Recognition of a corrinoid protein domain by a nanobody

A helical surface that mixes exposed methionines, leucines and phenylalanines with acidic side chains poses a double problem: a binder must cover the nonpolar groups while leaving the carboxylates either water or a polar partner. Here that surface belonged to the B12-binding N-terminal domain of dimethylamine corrinoid protein 2 from Methanosarcina acetivorans. All structures and outcomes described were computed, not measured.

Target sequence: MASKEELLQELSDAIVSCKKDRVIAAVEKAKEVMEPAEIIEKGLAAGMNQVGTLFERGKLFLPHVMMAADSMTAGVNILEAEMPAGTETKK

Starting nanobody: QVQLVESGGGLVQPGGSLRLSCAASGFRSLGMRILYMGWFRQAPGQGLEAVAAIDIRRGRTYYADSVKGRFTISRDNSKNTLYLQMNSLRAEDTAVYYCAAVGILRSRFPRWGKYWGQGTLVTVSS

Folding the sequences together gives this model.
């Protein structure tokens, strides 16, 4: 029953935390109520932008950025598997 | 494929200098943009240590405390080559040095990837 805004905030927070399983869980929940593009752009990418800001401010370093990138890719892979464009476009 | 190739390692005396290079290739043909690059090192029997990093777009740099004032990270935009200038080298700097990068494939389903080189050995010894 989380609102769209709460789900988007959790997606972003999960990315910043660099906990891959948290990102996966947030994506699984968000995909029930949002399109993949919105999840990626407003949730996951927003989180990666915040990671970049923290890096710029000296609060995070390259190992953290690399872990966040891994976590985002895991989340994107879930969304891509749910919408195989080649399968839909062929029919 | 994105490939990172380090060079410039070798044997050097304490107090000496060495310049490492890391050539990045394959990212443009894949439509990928490198966002961050950096250097890690691993001394014998030790874990991996982040040494220096750079935000490619903004030029913001980071250095481990152990190398501040002695090492300088830089890049050549025209060749997508990352450098590590190592001055005032100490025995403690002996390690295999790895180049690393984080990039993004801009697409309908963006991919963020991390990439590692194979490493180049730096030995600081009399």
């Amino acid at each position: 029953m989380a609102s769209k805004e709460e789900l988007l905030q959790e997606l972003s927070d999960a990315i910043v935390s660099c906990k891959k399983d948290r990102v996966i869980a947030a994506v699984e929940k968000a995909k029930e109520v949002m399109e993949p593009a919105e999840i990626i752009e407003k949730g996951l990418a927003a989180g990666m932008n915040q990671v970049g800001t923290l890096f710029e401010r000296g609060k995070l370093f390259l190992p953290h950025v690399m872990m966040a990138a891994d976590s985002m890719t895991a989340g994107v892979n879930i969304l891509e598997a749910e919408m195989p464009a080649g399968t839909e476009t062929k029919k | 494929q994105v490939q990172l190739v380090e060079s410039g390692g070798g044997l050097v005396q304490p107090g000496g200098s060495l310049r490492l290079s890391c050539a990045a290739s394959g990212f443009r043909s894949l439509g990928m943009r490198i966002l961050y690059m950096g250097w890690f090192r691993q001394a014998p029997g030790q874990g991996l240590e982040a040494v220096a990093a750079i935000d490619i777009r903004r030029g913001r740099t980071y250095y481990a405390d152990s190398v501040k004032g002695r090492f300088t990270i830089s890049r050549d935009n025209s060749k997508n080559t990352l450098y590590l200038q190592m001055n005032s080298l100490r025995a403690e700097d002996t390690a295999v040095y790895y180049c690393a990068a984080v990039g993004i494939l801009r697409s309908r389903f963006p991919r963020w990837g991390k990439y590692w080189g194979q490493g180049t050995l730096v030995t600081v010894s009399s």

Each step edited the best nanobody so far, called the parent, which was retained unless outperformed. Numbering runs sequentially along each chain rather than following an antibody scheme, and residues are the binder's unless assigned to the target.

Step 1 changed A to V at position 53 and Y to F at position 62, both in CDR2. A53 had rested on target F55 and L62, and Y62 on target F61. The variant greatly underperformed the parent in silico and could not be placed reliably. Crowding by the branched valine was plausible, although the lost hydroxyl could also have mattered.

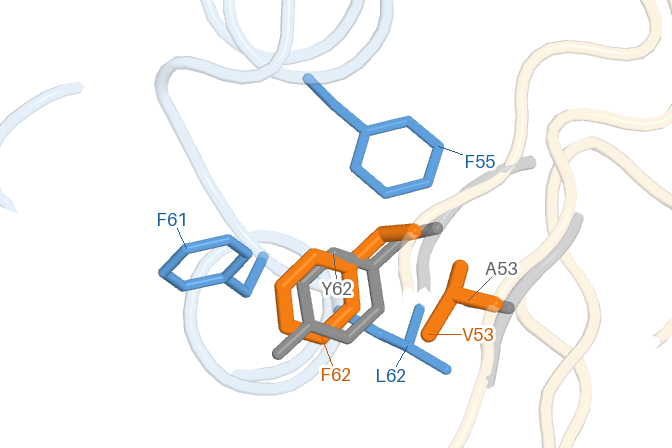
A to V at position 53 and Y to F at position 62 near target F55, F61 and L62, with old side chains gray, new ones orange and the target blue. Only one of the repeated predictions is pictured each time, with dashes for its possible hydrogen bonds; a bond that most other predictions lack is treated as absent in the text.

Step 2 combined M to L at position 32 in CDR1 with R to P at position 111 in CDR3. M32 had no regular partner, whereas R111 touched target V76 and formed a salt bridge with target E80. The pair was predicted to destabilize the complex severely. No dependable pose emerged, perhaps because proline restricted the loop's backbone.

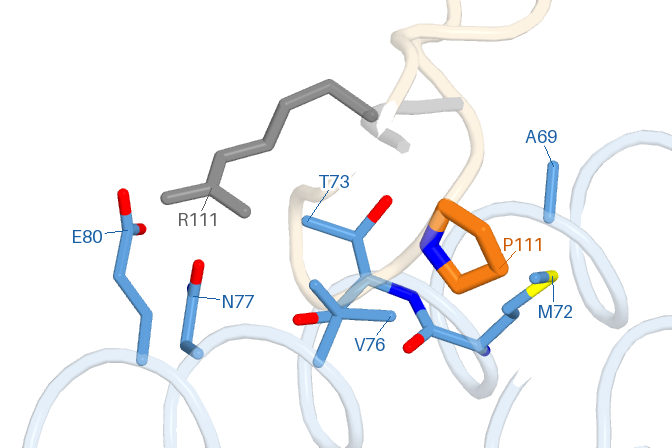
R to P at position 111, overlaid on the parent's pose near target V76 and E80.

Step 3 introduced R to Y at position 60 in CDR2 and V to I at position 102 in CDR3. R60 had hydrogen-bonded to the backbone of target E56, and V102 lay against target M66. Predicted stability was essentially unchanged. Tyrosine also hydrogen-bonded to target E56, and isoleucine covered target V65 and M66, so both apparently preserved the existing roles.

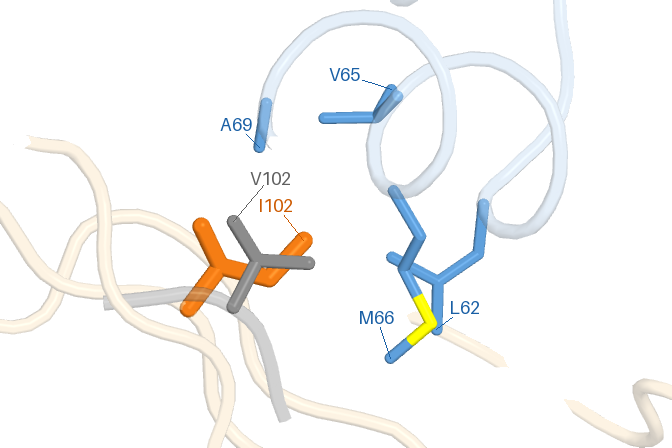
V to I at position 102 beside target V65 and M66.

In step 4, D to F at position 55 in CDR2 accompanied P to L at position 110 in CDR3. The aspartate had grazed target F55, while the proline sat on target I40. This design underperformed by a wide computed margin, leaving its placement uncertain. Added bulk in CDR2 or lost rigidity in CDR3 could have been responsible.

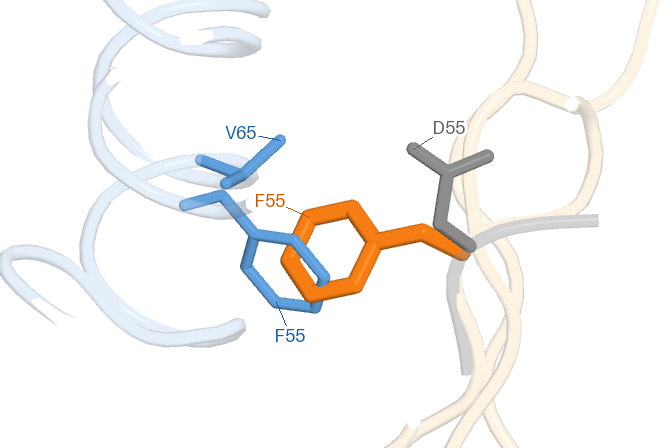
D to F at position 55, overlaid on the parent's pose near target F55 and V65.

Step 5 made the edits G to K at position 38 in CDR1, Y to F at position 62, and R to S at position 108 in CDR3. G38 and R108 had skimmed target L62 and M83, respectively, and Y62 lay on target F61. The variant underperformed in silico. It adopted a different pose, with F62 on target L62, P63 and M66, K38 just reaching target D70, and S108 disengaged. A long, charged lysine may have been incompatible with the original nonpolar seat.

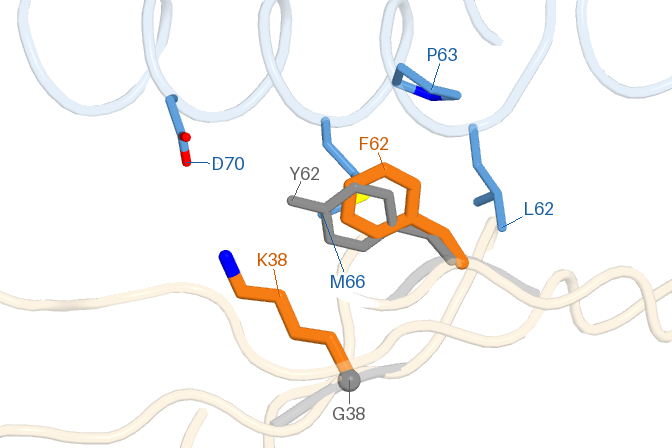
G to K at position 38 and Y to F at position 62 near target L62, P63, M66 and D70, with the parent overlaid on the new pose.

Step 6 changed A to I at position 53 and D to W at position 55, both beside target F55, with the alanine also touching target L62. Strong destabilization was predicted, and no pose was trustworthy. Together with steps 1 and 4, this suggested little spare room beneath CDR2.

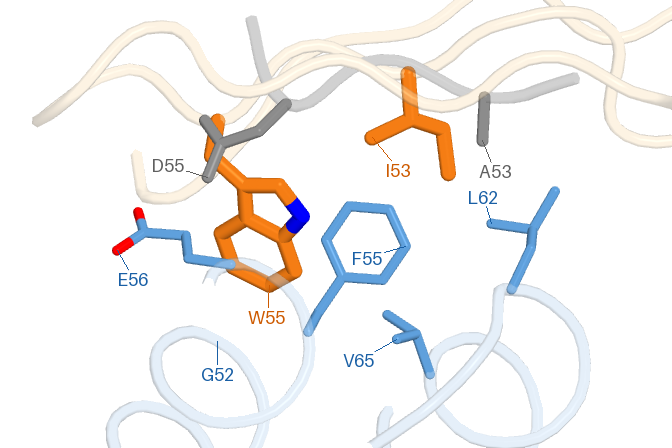
A to I at position 53 and D to W at position 55 near target F55, E56 and L62.

Step 7 joined G to W at position 38 with R to F at position 58 and R to K at position 60. The glycine had brushed target L62, and both CDR2 arginines engaged target E56, R58 through a salt bridge. The design fell far short of the parent in silico, with no well-defined pose. Tryptophan may not have fitted in glycine's space, but the arginine losses confounded that reading.

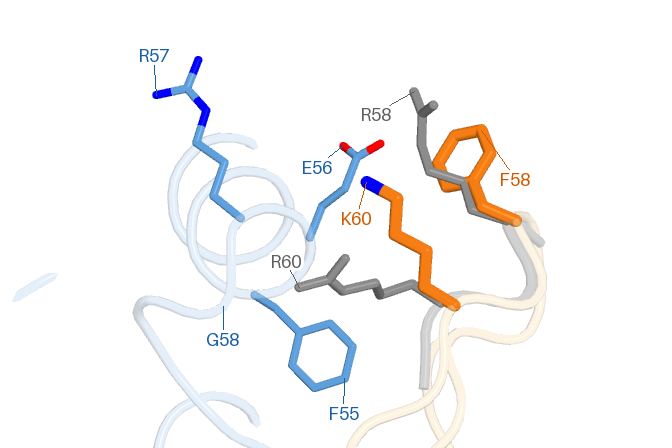
R to F at position 58 and R to K at position 60, overlaid on the parent's pose near target E56.

Step 8 paired D to S at position 55 with L to F at position 105 in CDR3. D55 had only grazed target F55, and L105 had no lasting contact. The edits were predicted to stabilize the complex greatly, and this design became the parent. S55 settled against target F55 and hydrogen-bonded to target E56, while F105 stayed free. R106 gained a salt bridge to target E41, R58 lost its own to target E56, and F109 exchanged target V76 for target A37. Replacing a carboxylate near a glutamate with a small hydrogen-bond donor plausibly helped, though F105 might have reshaped CDR3.

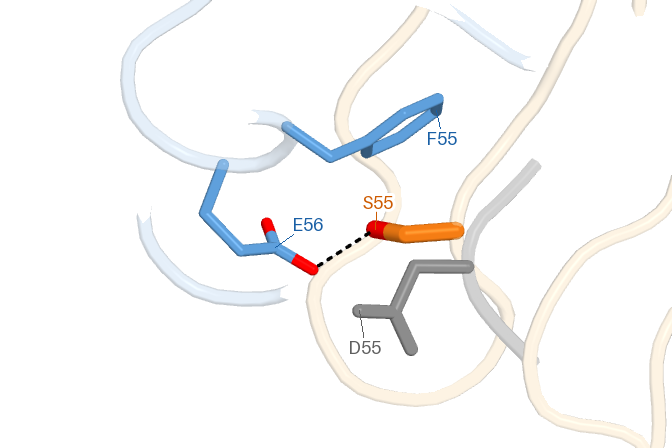
D to S at position 55 beside target F55 and E56.

Step 9 changed F to H at position 109 and K to A at position 114, both in CDR3. F109 had covered target A37, I40 and M83, while K114 lay along target M66 and paired with target D70. The variant underperformed its new parent in silico. Of those partners, histidine kept only target I40 and alanine only target M66, suggesting a cost from reduced nonpolar burial together with the lost salt bridge.

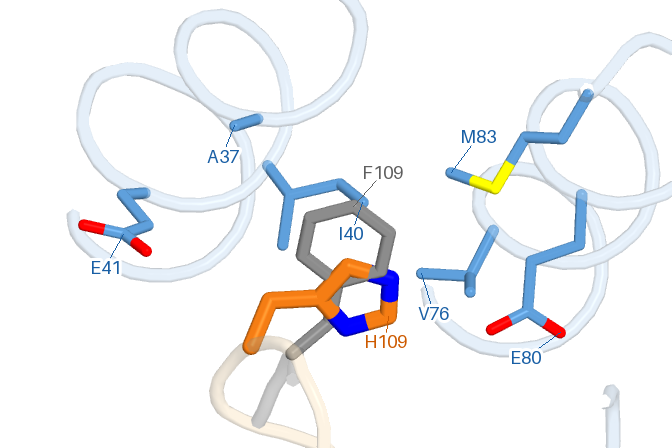
F to H at position 109 near target A37, I40 and M83.

Step 10 repeated those edits, at the same contacts, and added M to L at position 32, where methionine had no stable partner. This time the predicted destabilization was large. H109 retained only target A37, and the salt bridges to target D70 and E41 both disappeared. L32 remained off the interface, so its added cost in this combination was presumably indirect.

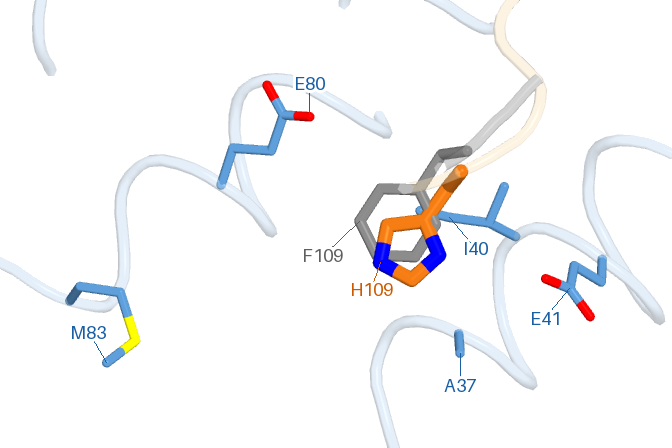
F to H at position 109 near target A37, I40 and E41.

Step 11 coupled F to H at position 109, over target A37, I40 and M83, with G to S at position 113, a CDR3 site without a partner. The design roughly matched the parent in silico. Histidine preserved the phenylalanine's contacts, and serine added none. The more polar ring thus seemed tolerable when that packing survived.

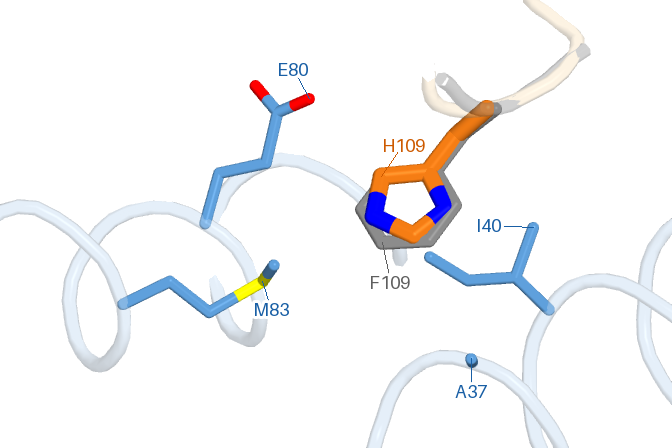
F to H at position 109 among target A37, I40, E80 and M83.

Step 12 brought S to G at position 107 and R to V at position 111. Within CDR3, S107 had been unengaged and R111 had paired with target E80. The edits were predicted to destabilize the complex. Glycine made glancing contact with target T89, and valine found no partner. A looser loop, possibly compounded by the missing salt bridge, offered an explanation.

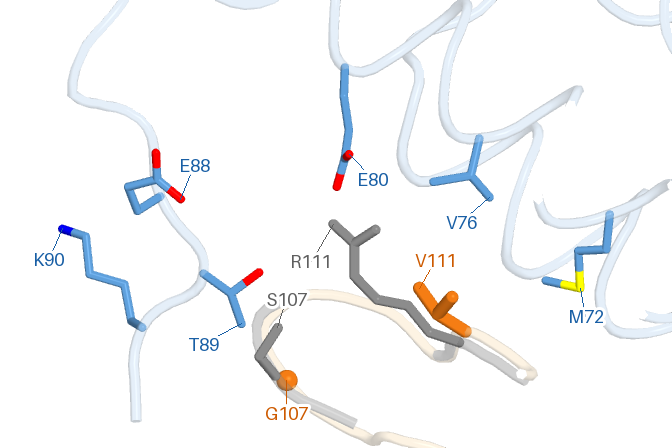
S to G at position 107 and R to V at position 111 near target E80 and T89.

Step 13 combined M to L at position 32, R to V at position 111 and K to A at position 114. M32 lay off the interface, while R111 and K114 bridged to target E80 and D70, respectively. Computed performance stayed about level. V111 reached target V76 and A114 kept target M66, but both bridges and some CDR2 packing vanished. The contacts did not explain this tolerance.

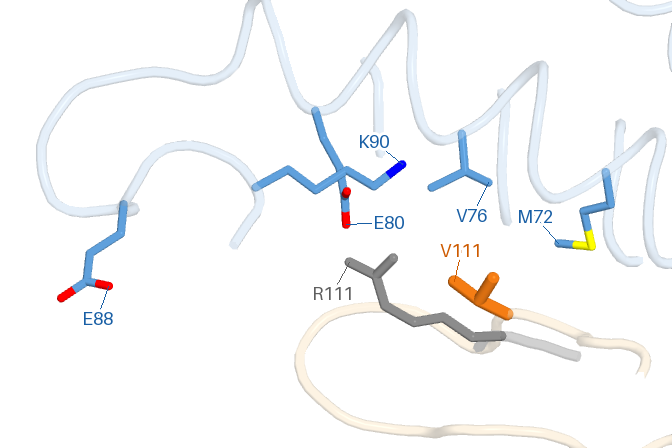
R to V at position 111 near target M72, V76 and E80.

Step 14 changed G to A at position 103, a CDR3 site with no steady partner, and R to V at position 111, where arginine paired with target E80. The variant outperformed the parent in silico and replaced it. Neither new side chain held a contact, but R108 took over the bridge to target E80 and Y36 gained target L62. Given valine's mixed history, alanine may have helped by steadying the loop, although it was never tested alone.

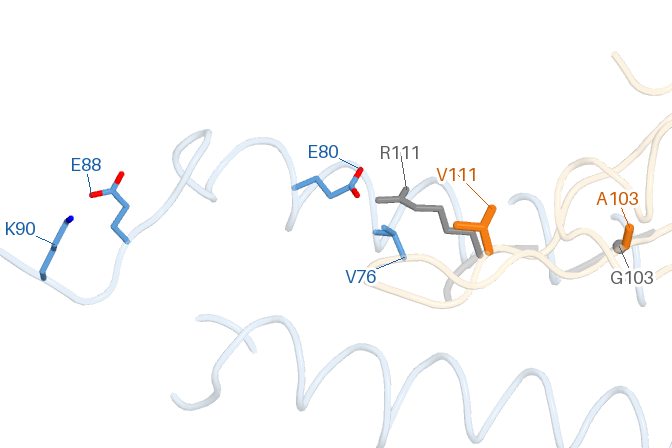
G to A at position 103 and R to V at position 111, with target V76 and E80.

Step 15 introduced I to P at position 34 in CDR1, I to L at position 104 in CDR3, and F to H at position 109. Only F109 had consistently touched the target, at its A37, I40 and M83. In silico, the design underperformed heavily. H109 kept target I40 and hydrogen-bonded to target E80, while Y36 lost target L62. Poorer packing or distortion of CDR1 by proline may have outweighed the new bond.

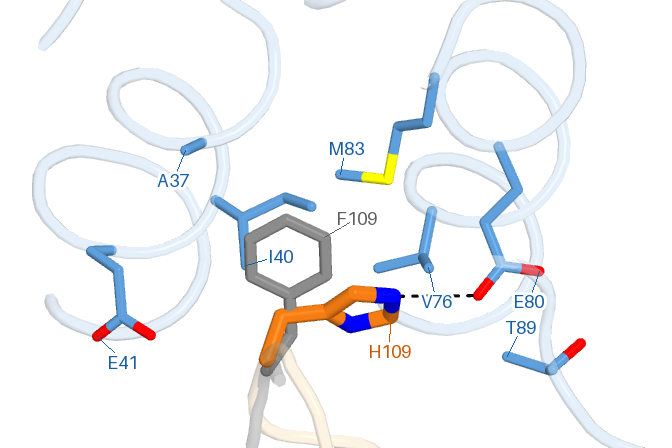
F to H at position 109 near target I40, E80 and M83.

Step 16 edited CDR2 with I to R at position 54, R to H at position 58 and Y to N at position 62. I54 had brushed target F55, and R58 rested on target E56. In this parent, Y62 hydrogen-bonded to the target backbone at F55, E56 and G58. The combination was predicted to stabilize the complex and was kept. R54 and H58 maintained their predecessors' contacts, while N62 lay against target F61. With the backbone bonds gone, the contacts gave no clear reason for the gain.

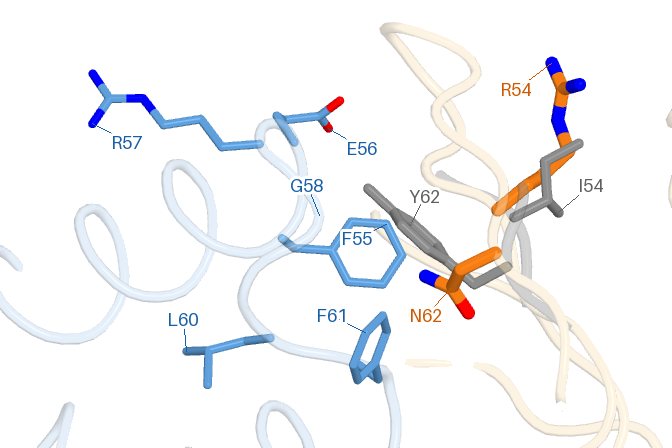
I to R at position 54 and Y to N at position 62 near target F55, E56, G58 and F61.

The best design carried the edits of steps 8, 14 and 16. It far outperformed the starting nanobody in silico, with a confidently modelled interface.

Final sequence: QVQLVESGGGLVQPGGSLRLSCAASGFRSLGMRILYMGWFRQAPGQGLEAVAARSIRHGRTNYADSVKGRFTISRDNSKNTLYLQMNSLRAEDTAVYYCAAVAIFRSRFPVWGKYWGQGTLVTVSS

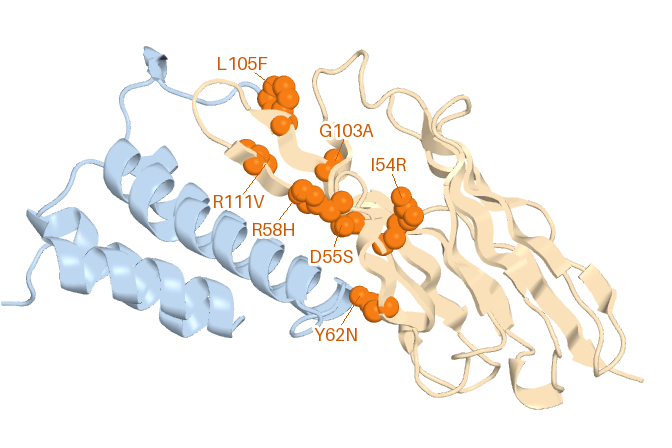
The final complex, with the target pale blue, the binder pale orange and side chains that differ from the start as orange spheres.

The predictions favored a nonpolar center, with Y36, V102 and framework residues F40, A50 and W116 covering target F55, L62, P63, V65 and M66. CDR3 extended it through W112 on target A45, M48, A69 and M72, and through F109 and P110 around target I40. The acidic rim suited polar or cationic partners: S55, flanked by H58 and R60, for target E56, R106 for target E41, and K114 for target D70, although individual salt bridges were sometimes dispensable.

They also favored small residues at positions 38, 53 and 55. Bulk there, new prolines at positions 34 and 111, and weakened packing at position 109 accompanied poorer predictions and were the features to avoid, with the caution that every edit was judged in combination with others.